Side-chain changes in a minibinder against a DUF2771 family protein

The target is a bacterial DUF2771 family protein: MVIAAAAALTLTACEKPAPGVSVFAGTTTKFQEAICWAFDSPALEPGDCAQSLIAEASTGDNVPRIPVVPGETIGISVDPVVADSGWSPVIGQQRLVSTPLETTYYRFTYPDLQEIPPDGVLLQVVAGRGDAAKGIWVFRLERS

The starting binder is: MSNLSDEEFLLLHFAYMIMFRGGYGDKEYYARIALKELREENPELAKRLKENPKEVMEIIREAGEEAFSDYLEEEGITFDEFLEKVAKIVDKV

All structures and binding outcomes described here are computed predictions, not measurements.

1. A67H, in the binder's helix 4, comes out ahead in the prediction. Alanine only grazes target T27 and T29. Histidine rests against T27 and T28 and hydrogen-bonds to T29 and the G26 backbone, so its polar ring probably suits this threonine-rich stretch. This design becomes the parent sequence, the basis for further changes and comparisons.

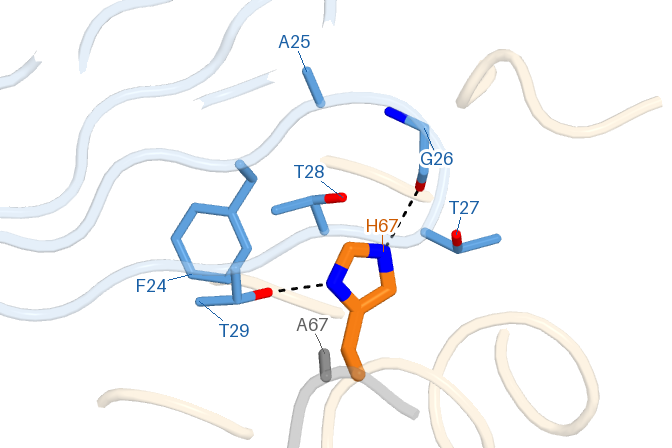
A67H beside target G26 to T29, with the old side chain gray, the new one orange and target residues blue. Here and below, any dashes link polar atoms that lie close in one sampled model; the description keeps to bonds found in a majority of the models.

2. The predicted effect of Y16F, in helix 1, is positive. Removing the hydroxyl ends a hydrogen bond to target S22, and the ring keeps target F24 while trading S22 and S77 for T29. A plain aromatic ring may fit better here, though new contacts also form elsewhere. The change is kept.

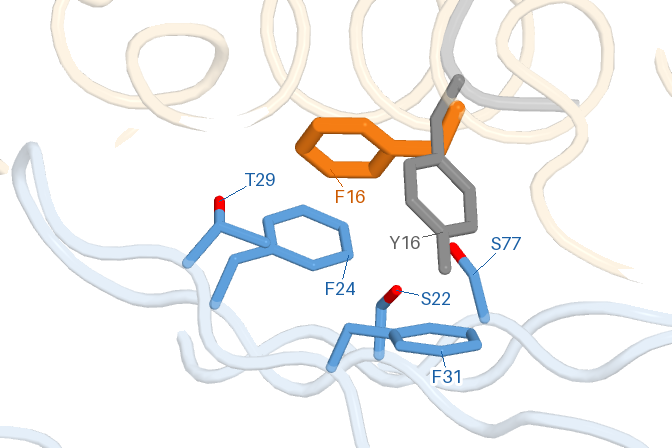
Y16F with target S22, F24, T29, F31 and S77.

3. D6E and H67S together leave the prediction about level, and neither is kept. In helix 1, glutamate touches target R107 without the salt bridge that aspartate makes. Serine 67 gives up target G26 and T28 but still hydrogen-bonds to T29. Either both changes are tolerated or their effects cancel.

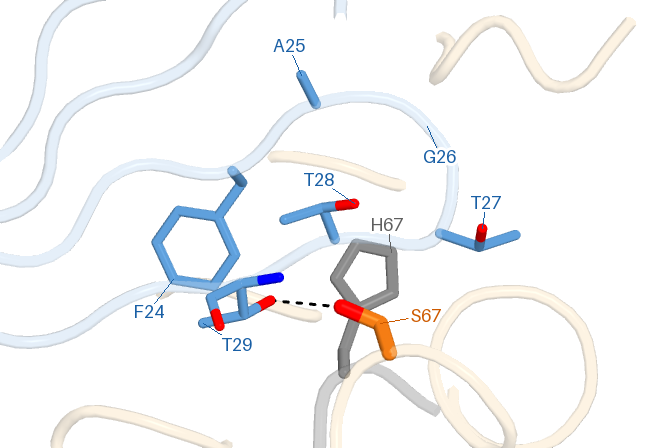
H67S beside target F24 to T29.

4. E37P, in helix 2, comes out far behind in the prediction. Glutamate lies against target T103, T104 and Y105 and hydrogen-bonds to the side chain and backbone of T104, whereas proline reaches only Y105. The lost bonds and proline's tendency to disrupt helices probably both contribute.

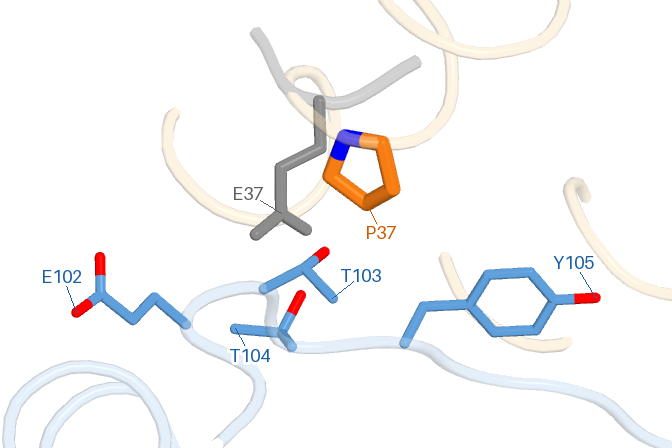
E37P beside target E102 to Y105.

5. Y24I, in a binder loop, is computed to be strongly unfavorable. Tyrosine spreads across target K16 to P19 and V81 and hydrogen-bonds to the P17 backbone. Isoleucine makes no lasting contact, plausibly because it has neither the reach nor the hydroxyl.

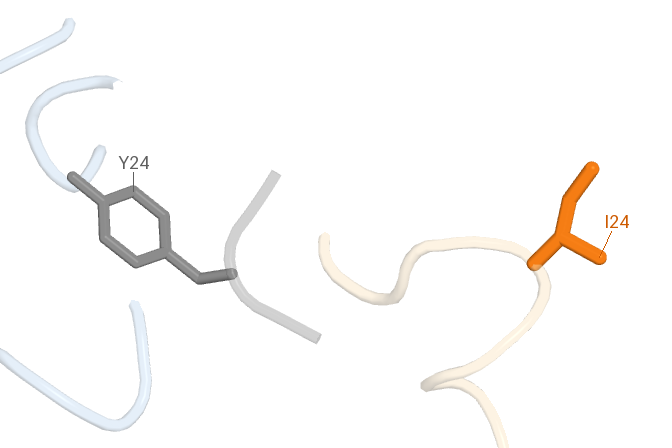
Y24I, with the old binder overlaid on the new pose and no target residue near enough to draw.

6. A34I in helix 2 and K88E in helix 5 have a positive predicted effect together. Neither original residue holds a target contact; the isoleucine just brushes target T104, and the glutamate makes no stable contact. Elsewhere, binder L10 gains target R107 and binder F16 gains target S22. The benefit cannot be assigned to either change, and both enter the parent sequence.

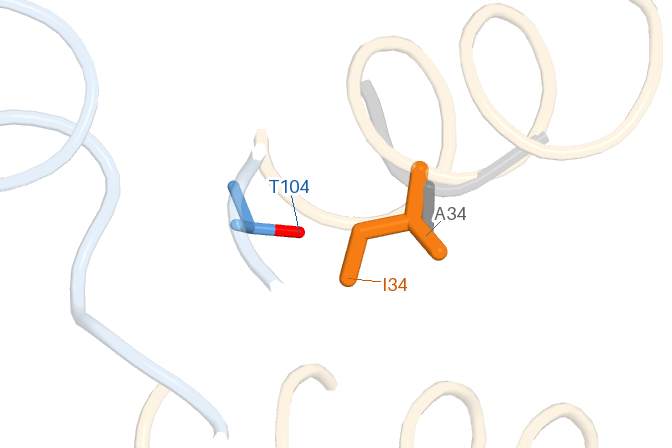
A34I near target T104.

7. With F9Q, in helix 1, the design falls far behind in the prediction. Phenylalanine sits among target F24, G75, Y105 and R107. Glutamine hydrogen-bonds to Y105 and the T73 backbone, while binder E37 and E41 lose contact with Y105. The new polar bonds apparently cannot replace broad aromatic packing.

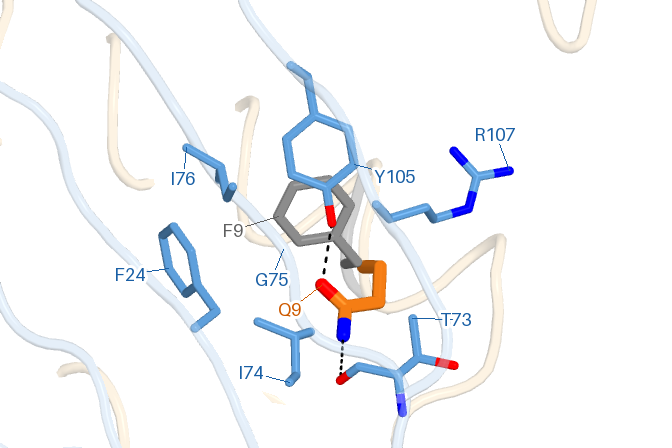
F9Q with target F24, T73 to I76, Y105 and R107.

8. H67Y is computed to be unfavorable. Tyrosine leans on target F24 and A25 but makes none of histidine's hydrogen bonds to G26, T28 and T29. This suggests that a ring alone is insufficient without well-placed polar atoms.

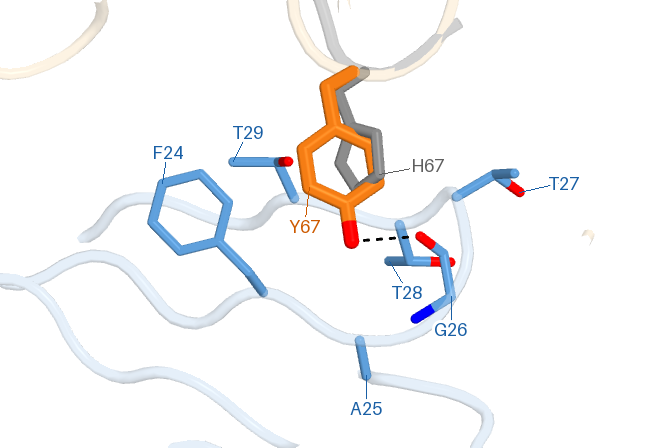
H67Y alongside target F24 to T29.

9. Combining F16I with H67W has a negative predicted effect. Isoleucine retains target F24 but loses S22 and T29. Tryptophan preserves the hydrogen bond to the target's G26 backbone but not those to T28 and T29. Both positions give something up, so their shares of the loss are unknown.

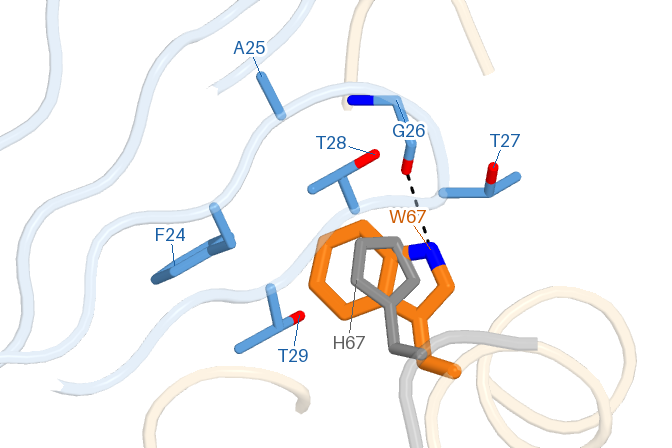
H67W beside target F24 to T29.

10. F82A, in helix 5, comes out ahead in the prediction and joins the parent sequence. Neither side chain steadily touches the target, so direct contacts offer no explanation. Binder Y71 gains packing and a hydrogen bond at target T29, and the backbone of binder L4 bonds to target T73. Removing bulk may let the binder settle differently.

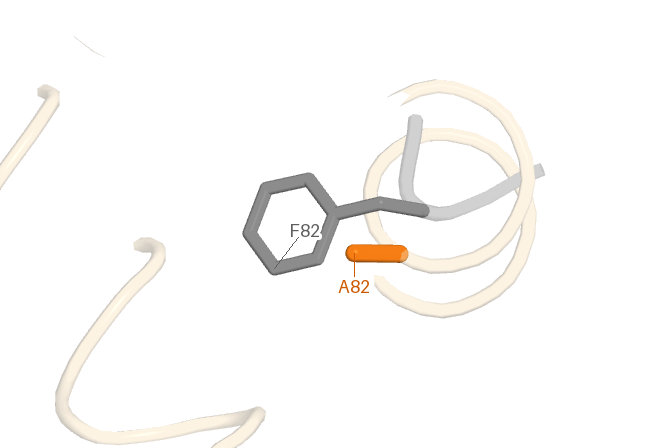
F82A, with no target residue near enough to draw.

11. Y71W, in helix 4, is computed to be about neutral and is not kept. Tryptophan still covers target T29 and F31 but lacks tyrosine's hydrogen bonds to their backbones, and binder F16 loses touch with T29. The larger ring may compensate, or these contacts may add little.

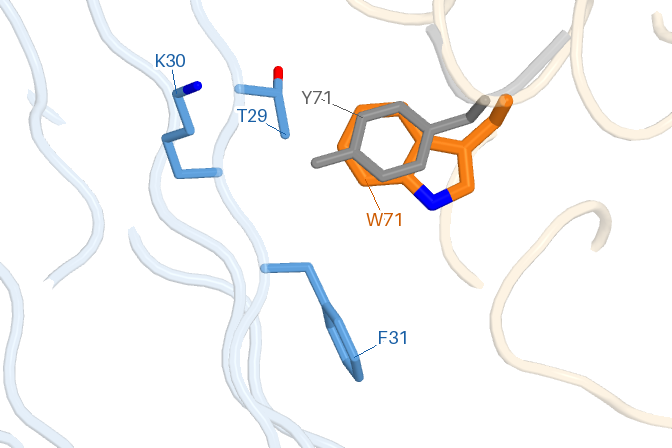
Y71W with target T29, K30 and F31.

12. The predicted effect of E37I is negative. Isoleucine maintains the packing against target T103 to Y105 but cannot hydrogen-bond to T104, and binder E41 loses its salt bridge to target R107. Since the packing survives, glutamate's polar end appears to matter.

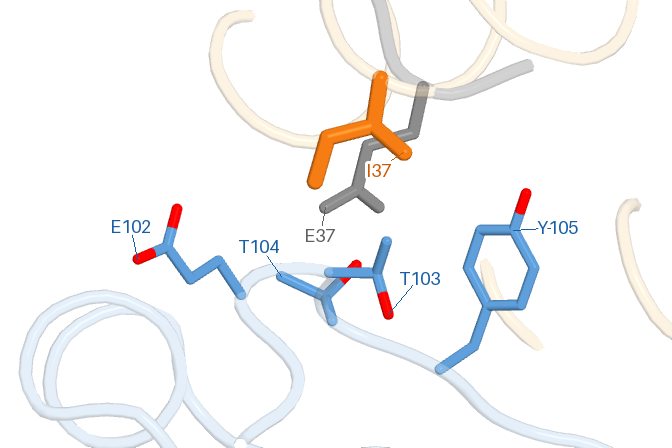
E37I alongside target E102 to Y105.

13. S2Q, in the binder's N-terminal loop, makes little predicted difference, and serine stays. Serine rests on target G26, while glutamine only skims G26 and E72. The bond from binder L4 to target T73 also disappears, suggesting that this edge contributes little.

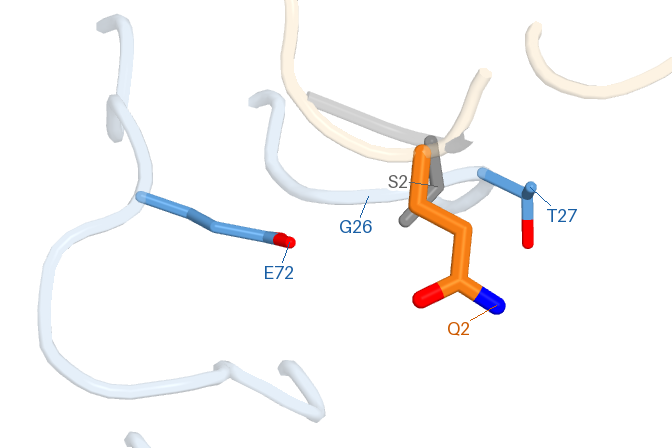
S2Q near target G26, T27 and E72.

14. F9E paired with E37A is computed to be strongly unfavorable. No reliable bound arrangement emerges, so the new contacts cannot be described. The design removes both the ring that meets target F24 and Y105 and the carboxylate that bonds to T104. Either loss could be costly, and the pair does not separate them.

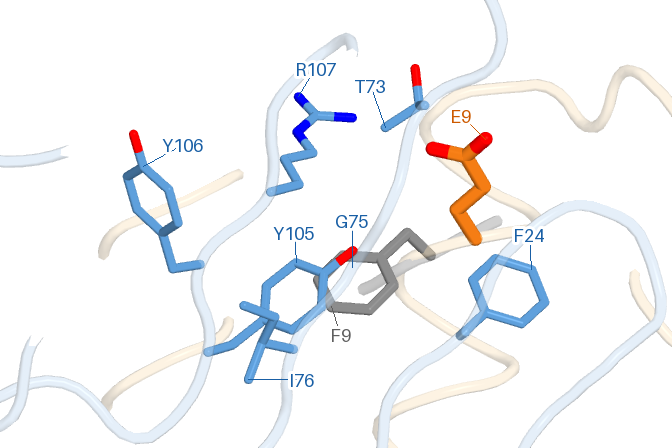
F9E with target F24, T73, G75, I76 and Y105 to R107.

15. F16A comes out behind in the prediction. Alanine still touches target F24 but no longer S22 or T29, and binder Y71 loses its hydrogen bond to T29. A methyl group is probably too small to cover the surface that phenylalanine spans.

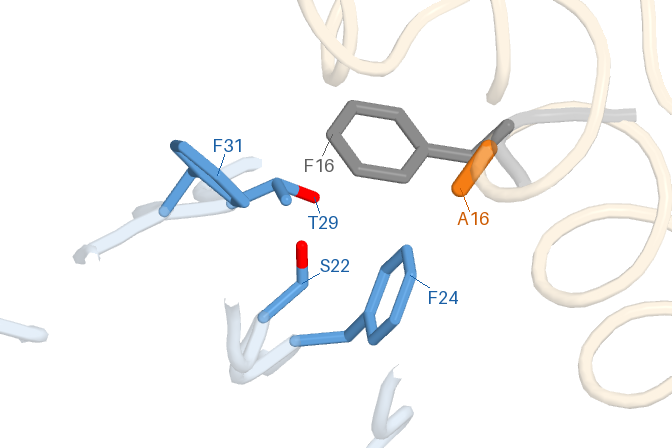
F16A with target S22, F24, T29 and F31.

16. The prediction for L4F, in the N-terminal loop, is essentially unchanged, and leucine is retained. Phenylalanine exchanges a backbone hydrogen bond to target T73 for packing against F24, A25 and T73, while binder S2 leaves target G26. The gains and losses may balance.

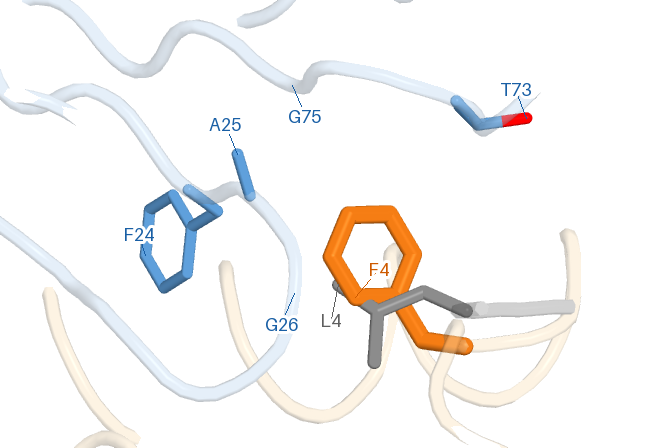
L4F near target F24 to G26, T73 and G75.

17. Y30I, in helix 2, draws roughly level with the parent sequence in the prediction and is not adopted. Both side chains lie against target P80, whose nonpolar ring seems to accept an aliphatic partner as readily as an aromatic one.

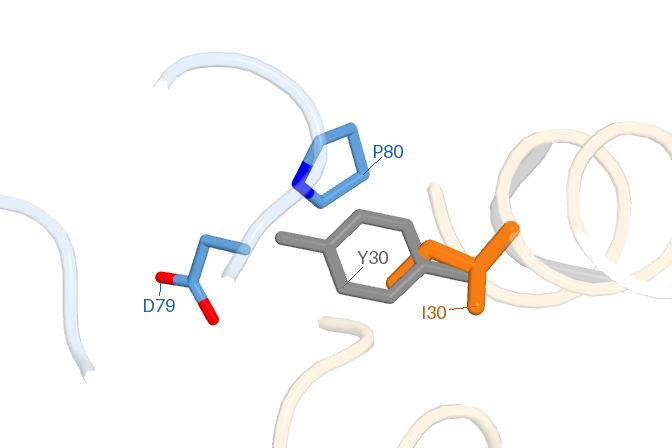
Y30I beside target D79 and P80.

18. H67D has a negative predicted effect. Aspartate keeps contact with target T27 and a hydrogen bond to the T28 backbone, but loses F24, G26 and T29. Binder F9 and L12 also part from target F24. As with tyrosine and tryptophan, the missing T29 hydrogen bond is a plausible cause.

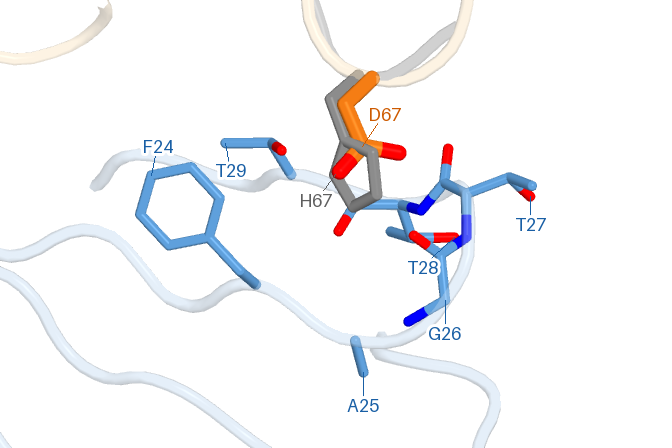
H67D beside target F24 to T29.

Design 10 is the best overall. It carries Y16F, A34I, H67 in place of alanine, F82A and K88E, has a confidently modelled interface, and comes out far ahead of the starting binder in the prediction.

Its sequence is: MSNLSDEEFLLLHFAFMIMFRGGYGDKEYYARIILKELREENPELAKRLKENPKEVMEIIREAGEEHFSDYLEEEGITFDEALEKVAEIVDKV

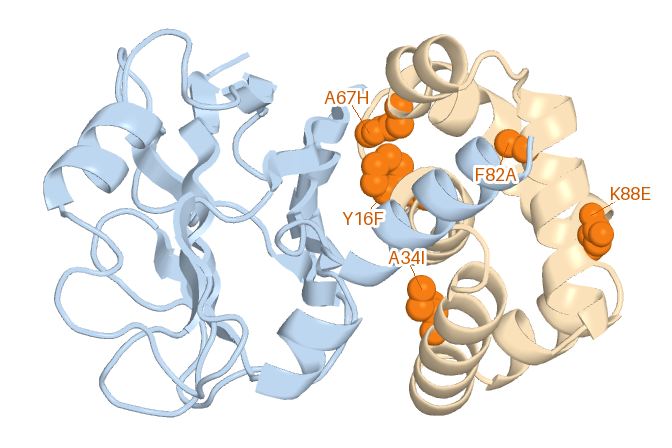
The final complex, with the target pale blue, the binder pale orange and side chains that differ from the start as orange spheres.

Against this target, the predictions favor aromatic packing flanked by well-placed hydrogen bonds. Phenylalanine is preferred at binder position 9, among target F24, G75, Y105 and R107, and at position 16, over target S22, F24 and T29. Position 37 favors glutamate bonded to target T104. Position 67 favors a hydrogen-bond partner for target T29: histidine, or possibly serine, which is tested only in a pair. Binder H13, R21 and E41 add polar contacts whose importance is untested.

The predictions also favor keeping tyrosine at binder position 24, although it is not among the final model's steady contacts, and alanine at 82, outside the interface. Positions 2, 4, 30 and 71 tolerate the replacements tried. The computed results argue against polar residues at 9, smaller side chains at 16, proline or nonpolar residues at 37, and larger rings or aspartate at 67.